# Tuning a minibinder against a YgiT-type zinc finger protein

The target is a YgiT-type zinc finger domain-containing protein from unclassified Candidatus Altiarchaeales.

Target sequence: MKTCYSCKGNVVRKKINIEINGVVVQDVEAEVCERCGEEYFNTRTATFIQNVARFVEKEKAQVMATPVSA

Starting design, 93 residues: HLSKEEIIEKMKEIAREIVRKDLRDEVERNGGLIEVEVVKDESDSLIVRVEMLVYIGGRLMVRMNFSFNRRSKRGYVFVTYDDPVKILPFTLN

This is the structural model for those sequences.
């Protein structure tokens, strides 16, 4: 992509950390708008992040439904 | 307590707001009309999870994957244009 969808500013490729569902995914390649800071990911990277988010959701659901052992 | 259907309707409104911001020129050229179609529903009792297709002028413009946790009242949406994906957090009521 050449310009930001939100503000038409230039995007630059850099590595960032992204938090999803309370988990930080480190060193993720992204294109970041230098004007507004909006962060964009390619499909492969976004799929990985989504899988992390879904995994965390399942772990939280299982913990909440299972009695905590003393 | 929001029903699944109420949550989905709120998600559709979020989808329209995103598109009005990011694709403003296209929306205006088409009279402000934004069509949202739910094409996948993978919800369970805790998580409302749907995929939406968003059309402007009959053309598919954006694919959105919503996930909302009924317990935490927090969610996120993956907004996919041609190739780039934007990931946005949100909360409901």
């Amino acid at each position: 992509m050449k310009t930001c969808y939100s503000c038409k500013g230039n995007v630059v490729r850099k590595k960032i950390n992204i938090e999803i569902n309370g988990v930080v995914v480190q060193d993720v390649e992204a294109e970041v708008c230098e004007r507004c800071g909006e962060e964009y990911f390619n499909t492969r990277t976004a799929t990985f992040i989504q899988n992390v988010a879904r995994f965390v959701e399942k772990e939280k659901a299982q913990v909440m439904a299972t009695p905590v052992s003393a | 307590h929001l029903s699944k259907e109420e949550i989905i309707e709120k998600m559709k409104e979020i989808a329209r707001e995103i598109v009005r911001k990011d694709l403003r020129d296209e929306v205006e050229r088409n009279g402000g009309l934004i069509e949202v179609e739910v094409v996948k529903d993978e919800s369970d009792s805790l998580i409302v999870r749907v995929e939406m297709l968003v059309y402007i002028g009959g053309r598919l413009m954006v694919r959105m994957n919503f996930s909302f946790n009924r317990r935490s009242k927090r969610g996120y949406v993956f907004v996919t244009y041609d190739d780039p994906v934007k990931i946005l957090p949100f909360t409901l009521n």

Every structure and outcome here is computed, with no affinity measured.

The binder's fifth strand pairs with a target strand, its Val85 backbone hydrogen-bonding to target Phe41. Binder Tyr76, Phe78 and Ile87 cover a hydrophobic patch around target Ile18, Ile20 and Ile49. On one flank, the binder's first helix meets target Tyr5 and Ser6; on the other, its sheet faces a target helix bearing Arg54 and Glu57. Each substitution is made in the binder and judged against the working design, the best so far.

## 1. Tryptophan in place of Thr80

With tryptophan at 80, the target is predicted to be engaged far better than by the starting design. Threonine, on the fourth strand, makes no lasting contact, whereas the indole reaches target Thr43 and Ala46, probably filling unused space against the helix. Binder Asn65, Asp82 and Asp83 also gain contacts. This becomes the working design.

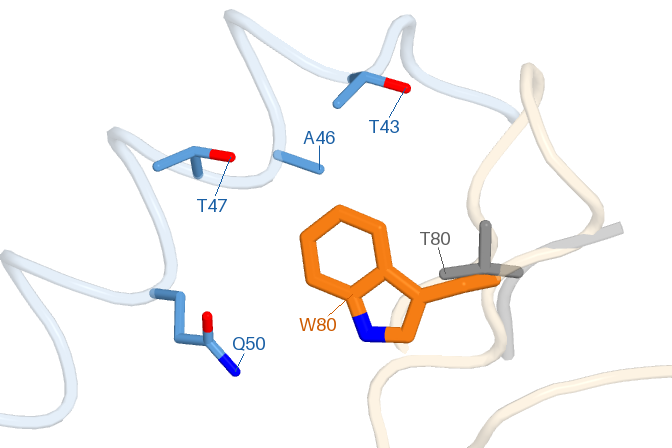
Tryptophan (orange) in place of Thr80 (gray), with target Thr43, Ala46, Thr47 and Gln50 in blue. Dashes in these pictures mark polar contacts in a single prediction; the text counts only contacts that most of the models share.

## 2. Methionine in place of Tyr81

The modelled interaction suffers with methionine at 81. This fourth-strand position still touches target Tyr5 and adds Tyr40, but binder Leu23 loses Tyr5 and binder Asp83 loses target Asn42. A flexible chain may organize this corner less well than a ring.

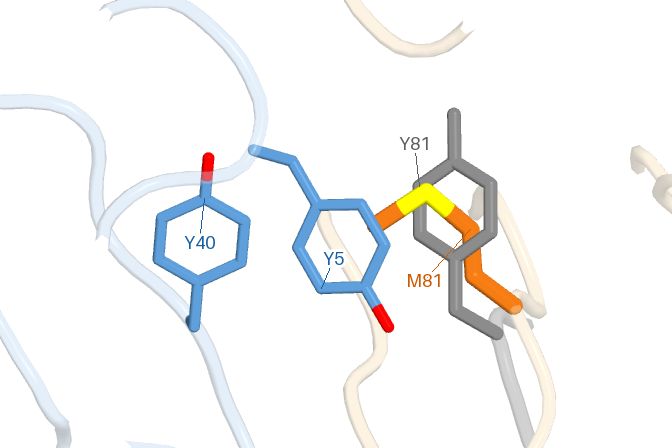
Methionine in place of Tyr81, beside target Tyr5 and Tyr40.

## 3. Serine in place of Asn65

Serine at 65 seems to help predicted binding. It gives up asparagine's hydrogen bond from the third strand to target Gln50, which it only grazes. Meanwhile binder Glu51 gains a salt bridge to target Arg54, and Asp82 and Asp83 form new hydrogen bonds to target Thr43, although Asp82 loses its backbone bond there. The benefit may therefore be indirect. Serine is carried forward.

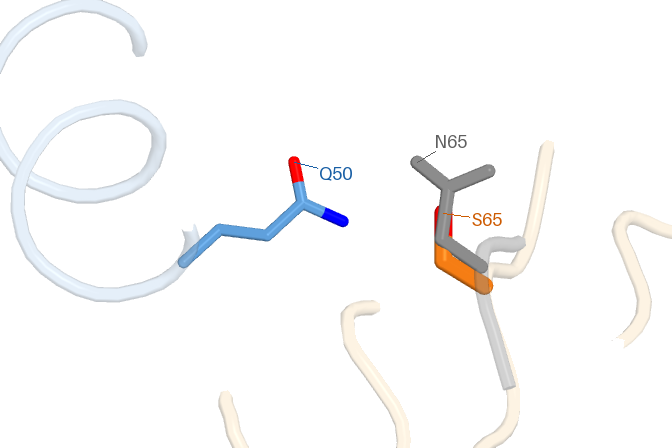
Serine in place of Asn65, near target Gln50.

## 4. Phenylalanine in place of Tyr81

One would expect the Phe81 variant to bind about as tightly as the working design. Either ring rests on target Tyr5, suggesting that the hydroxyl adds little. Hydrogen bonds from binder Asp82 and Asp83 to target Thr43 disappear without evident cost. Tyrosine stays.

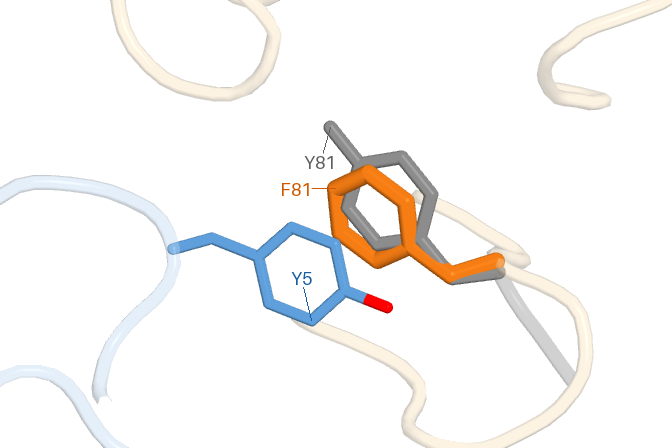
Phenylalanine in place of Tyr81, beside target Tyr5.

## 5. Glutamate in place of Leu33

With glutamate at 33, the modelled target is held about as well as before. Neither side chain at this loop position keeps contact with the target, which probably explains why a charge is tolerated. Leucine is retained.

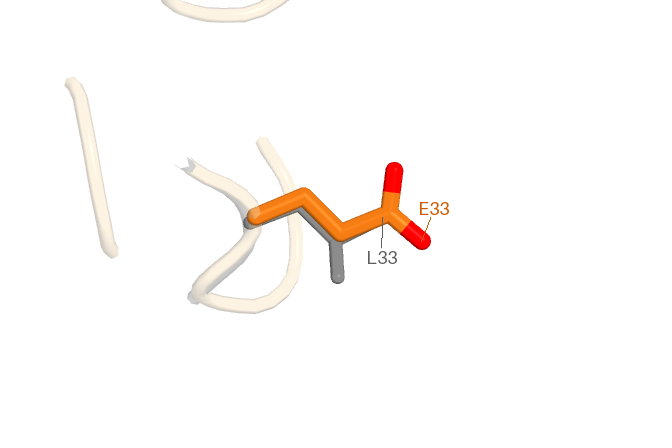
Glutamate in place of Leu33, with no target residue close enough to draw.

## 6. Valine in place of Thr91

The computed interaction is essentially unaffected by valine at 91. A methyl replaces a hydroxyl near the binder's C-terminus, where neither residue engages the target. The working design stands.

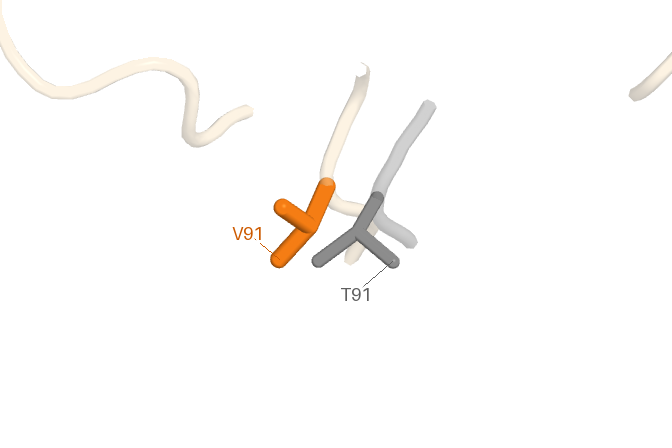
Valine in place of Thr91, with no target residue in range.

## 7. Proline in place of Lys86

Proline at 86 appears to hurt predicted binding badly. From the fifth strand, lysine hydrogen-bonds to target Ser6, pairs with Glu38 and lies against Tyr40; proline keeps only Tyr40. Binder Asp22 and Leu23 also lose their respective contacts with target Ser6 and Tyr5, and new hydrogen bonds to the target backbone do not compensate. The lost polar contacts are a likely cause, perhaps compounded by proline's poor fit in a strand. Lysine stays.

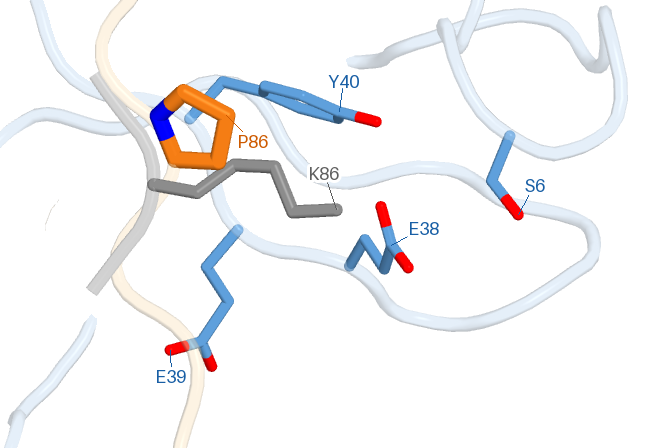
Proline in place of Lys86, with target Ser6, Glu38, Glu39 and Tyr40.

## 8. Alanine in place of Pro84

The Ala84 variant is expected to bind more tightly than the working design. At the start of the fifth strand, alanine keeps proline's contacts with target Met1 and Tyr40 but releases Tyr5. Binder Asp83 then touches Met1 and hydrogen-bonds to Tyr5, giving up contacts at target Asn42 and Thr43. Removing the ring plausibly lets the preceding loop settle differently. Alanine joins the working design.

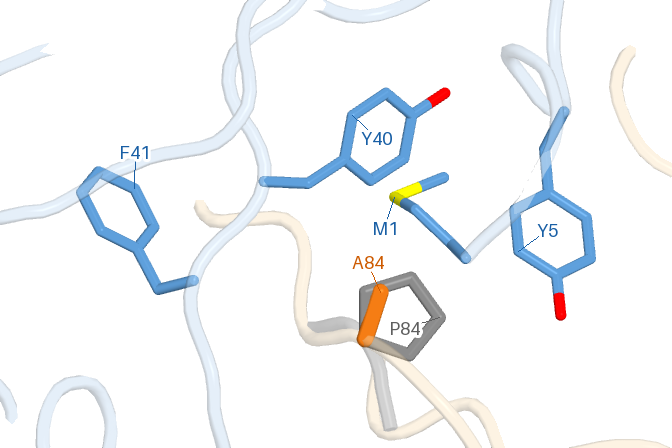
Alanine in place of Pro84, with target Met1, Tyr5, Tyr40 and Phe41.

## 9. Glutamate in place of Phe78

With glutamate at 78, predicted engagement is worse than in the working design. Phenylalanine reaches from the fourth strand across target Ile20, Ala46, Ile49 and Gln50. Glutamate retains only Gln50, adding a hydrogen bond that is probably poor compensation for uncovering a hydrophobic patch and setting a charge beside it.

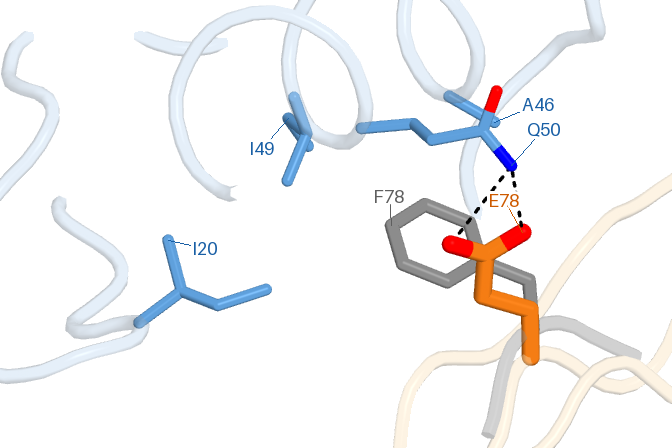
Glutamate in place of Phe78, with target Ile20, Ala46, Ile49 and Gln50.

## 10. Tryptophan in place of Ile87

The modelled interaction weakens with tryptophan at 87. This fifth-strand position keeps target Phe41 and Ile49 but trades Ile18 for Ile20. Farther off, the salt bridges from binder Arg49 to target Glu57 and from binder Glu51 to target Arg54 break. The indole may be too bulky for a site isoleucine already fills, shifting the sheet.

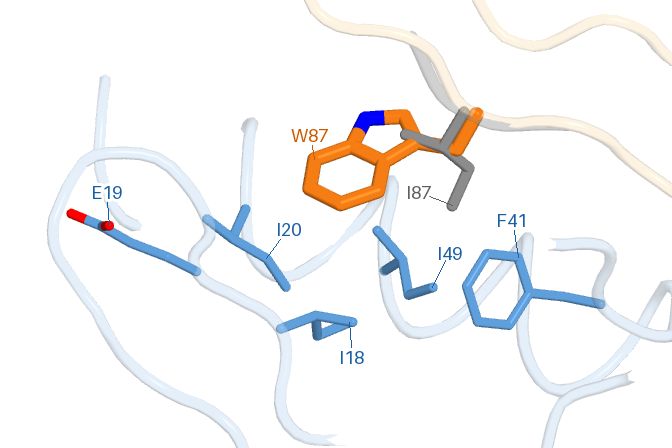
Tryptophan in place of Ile87, among target Ile18, Ile20, Phe41 and Ile49.

## 11. Lysine in place of Leu88

Lysine at 88 seems not to matter for predicted binding. Leucine, on the fifth strand, only brushes target Glu38, while lysine lies against it and forms a salt bridge. Possibly that pairing only repays the cost of shedding water. It is not kept.

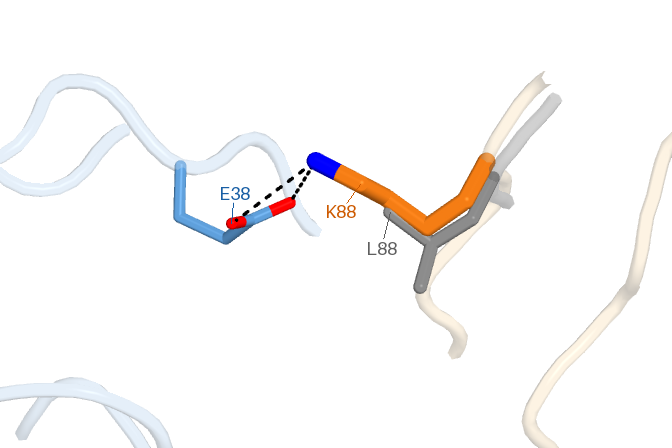
Lysine in place of Leu88, beside target Glu38.

## 12. Alanine in place of Leu46

One would expect much the same affinity with alanine at 46. Shortening this loop residue removes its contact with target Ala61, which apparently contributes little. Leucine remains.

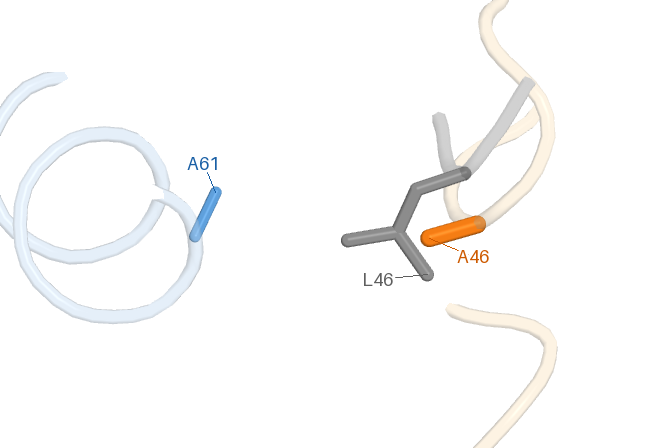
Alanine in place of Leu46, near target Ala61.

## 13. Glutamine in place of Tyr81

With glutamine at 81, the target is predicted to be held less well. Glutamine still meets target Tyr5, but binder Leu23 loses that residue, as it does with methionine, and binder Asp83 loses target Met1. Since phenylalanine is tolerated, an aromatic ring seems to be what counts. Tyrosine stays.

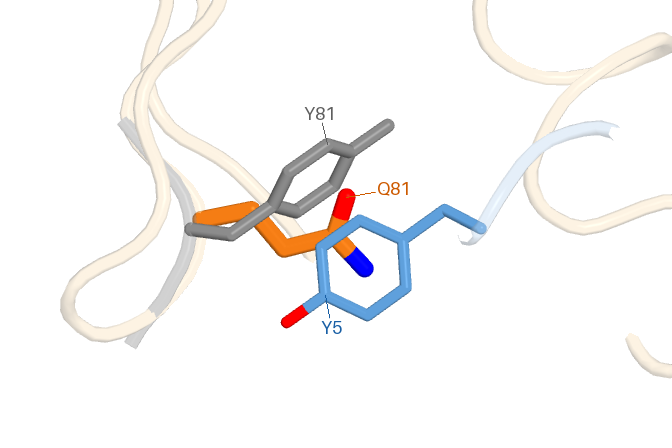
Glutamine in place of Tyr81, beside target Tyr5.

## 14. Histidine in place of Arg71

The computed interaction hardly changes with histidine at 71. Both side chains lean from their loop onto target Met64, so arginine's length and charge look dispensable. The working design is unchanged.

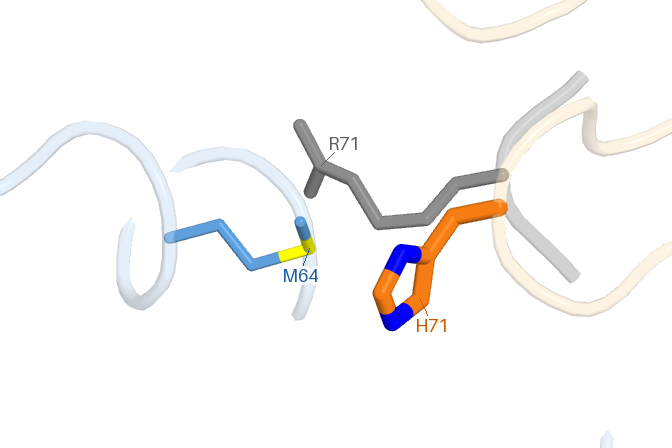
Histidine in place of Arg71, beside target Met64.

## 15. Isoleucine in place of Leu46

Isoleucine at 46 appears neutral for predicted binding. Like alanine, it lets go of target Ala61, reinforcing the impression that this contact is incidental. It is not adopted.

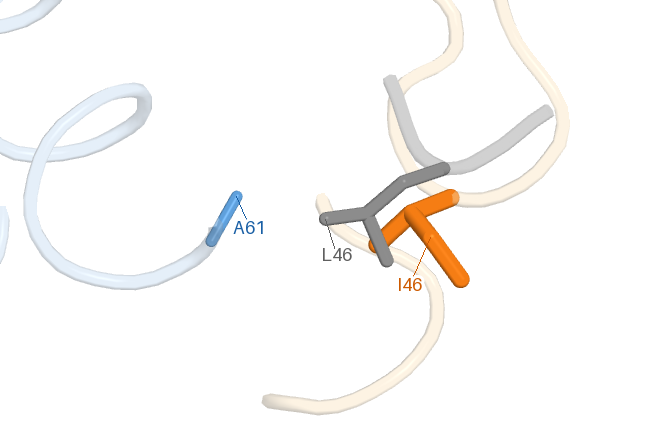
Isoleucine in place of Leu46, near target Ala61.

## 16. Glutamine in place of Arg49

The Gln49 variant is expected to bind about as tightly as the working design. Arginine, on the second strand, pairs with target Glu57 but also sits against the like charge of target Arg54. Glutamine removes both attraction and repulsion, which may cancel. Binder Asn69 takes over hydrogen bonding to Glu57 from Ser67 and Tyr76. Arginine is retained.

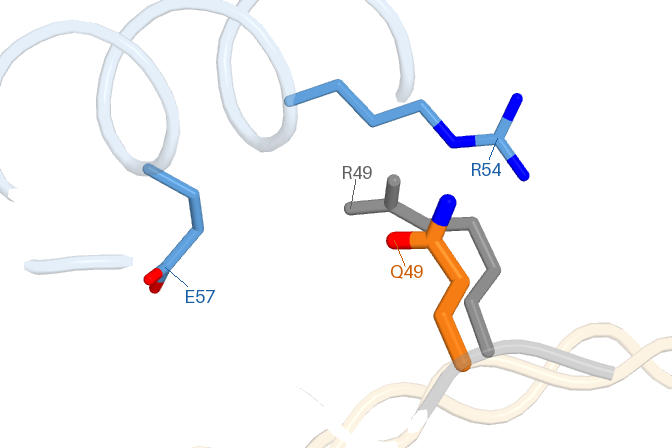
Glutamine in place of Arg49, with target Arg54 and Glu57.

## 17. Methionine in place of Leu88

With methionine at 88, modelled engagement is about equal to the working design's. Leucine's glancing contact with target Glu38 goes, and, as with lysine, the position seems to have little influence. Leucine stays.

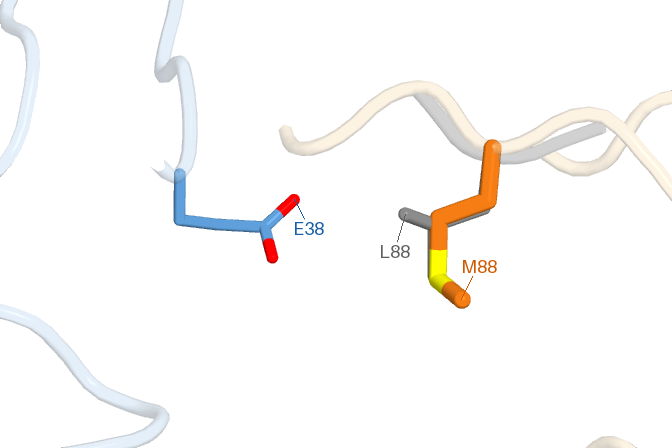
Methionine in place of Leu88, near target Glu38.

## The final design

The best design carries Trp80, Ser65 and Ala84. It is predicted to bind far better than the start, with a confidently modelled interface.

Final sequence: HLSKEEIIEKMKEIAREIVRKDLRDEVERNGGLIEVEVVKDESDSLIVRVEMLVYIGGRLMVRMSFSFNRRSKRGYVFVWYDDAVKILPFTLN

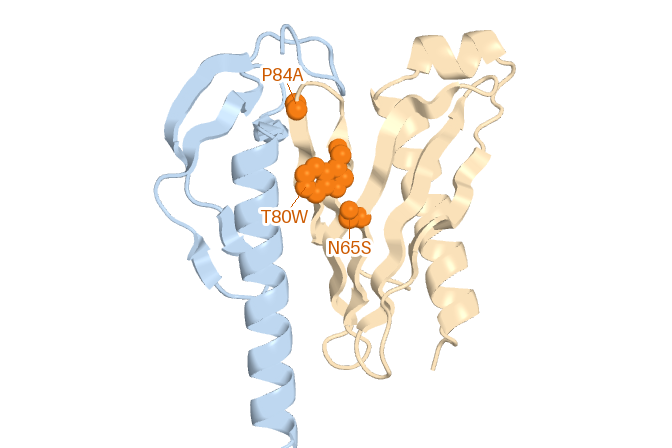
The final complex, with the target pale blue, the binder pale orange, and Ser65, Trp80 and Ala84 as orange spheres.

## What this target wants

The predictions favor a binder that pairs its Val85 backbone with target Phe41 and covers the adjacent hydrophobic surface with well-sized side chains: phenylalanine at 78, tryptophan at 80 over target Ala46, and isoleucine at 87. Around target Tyr5 and Ser6, they favor an aromatic ring at binder position 81 and lysine at 86. The smaller serine at 65 and alanine at 84 also help, apparently by letting other contacts rearrange.

They disfavor an acid at 78, tryptophan's bulk at 87, flexible nonaromatic chains at 81 and, above all, proline at 86. Binder positions 33, 46, 49, 71, 88 and 91 tolerate the substitutions tried, and an added salt bridge or hydrogen bond does not by itself promise tighter predicted binding.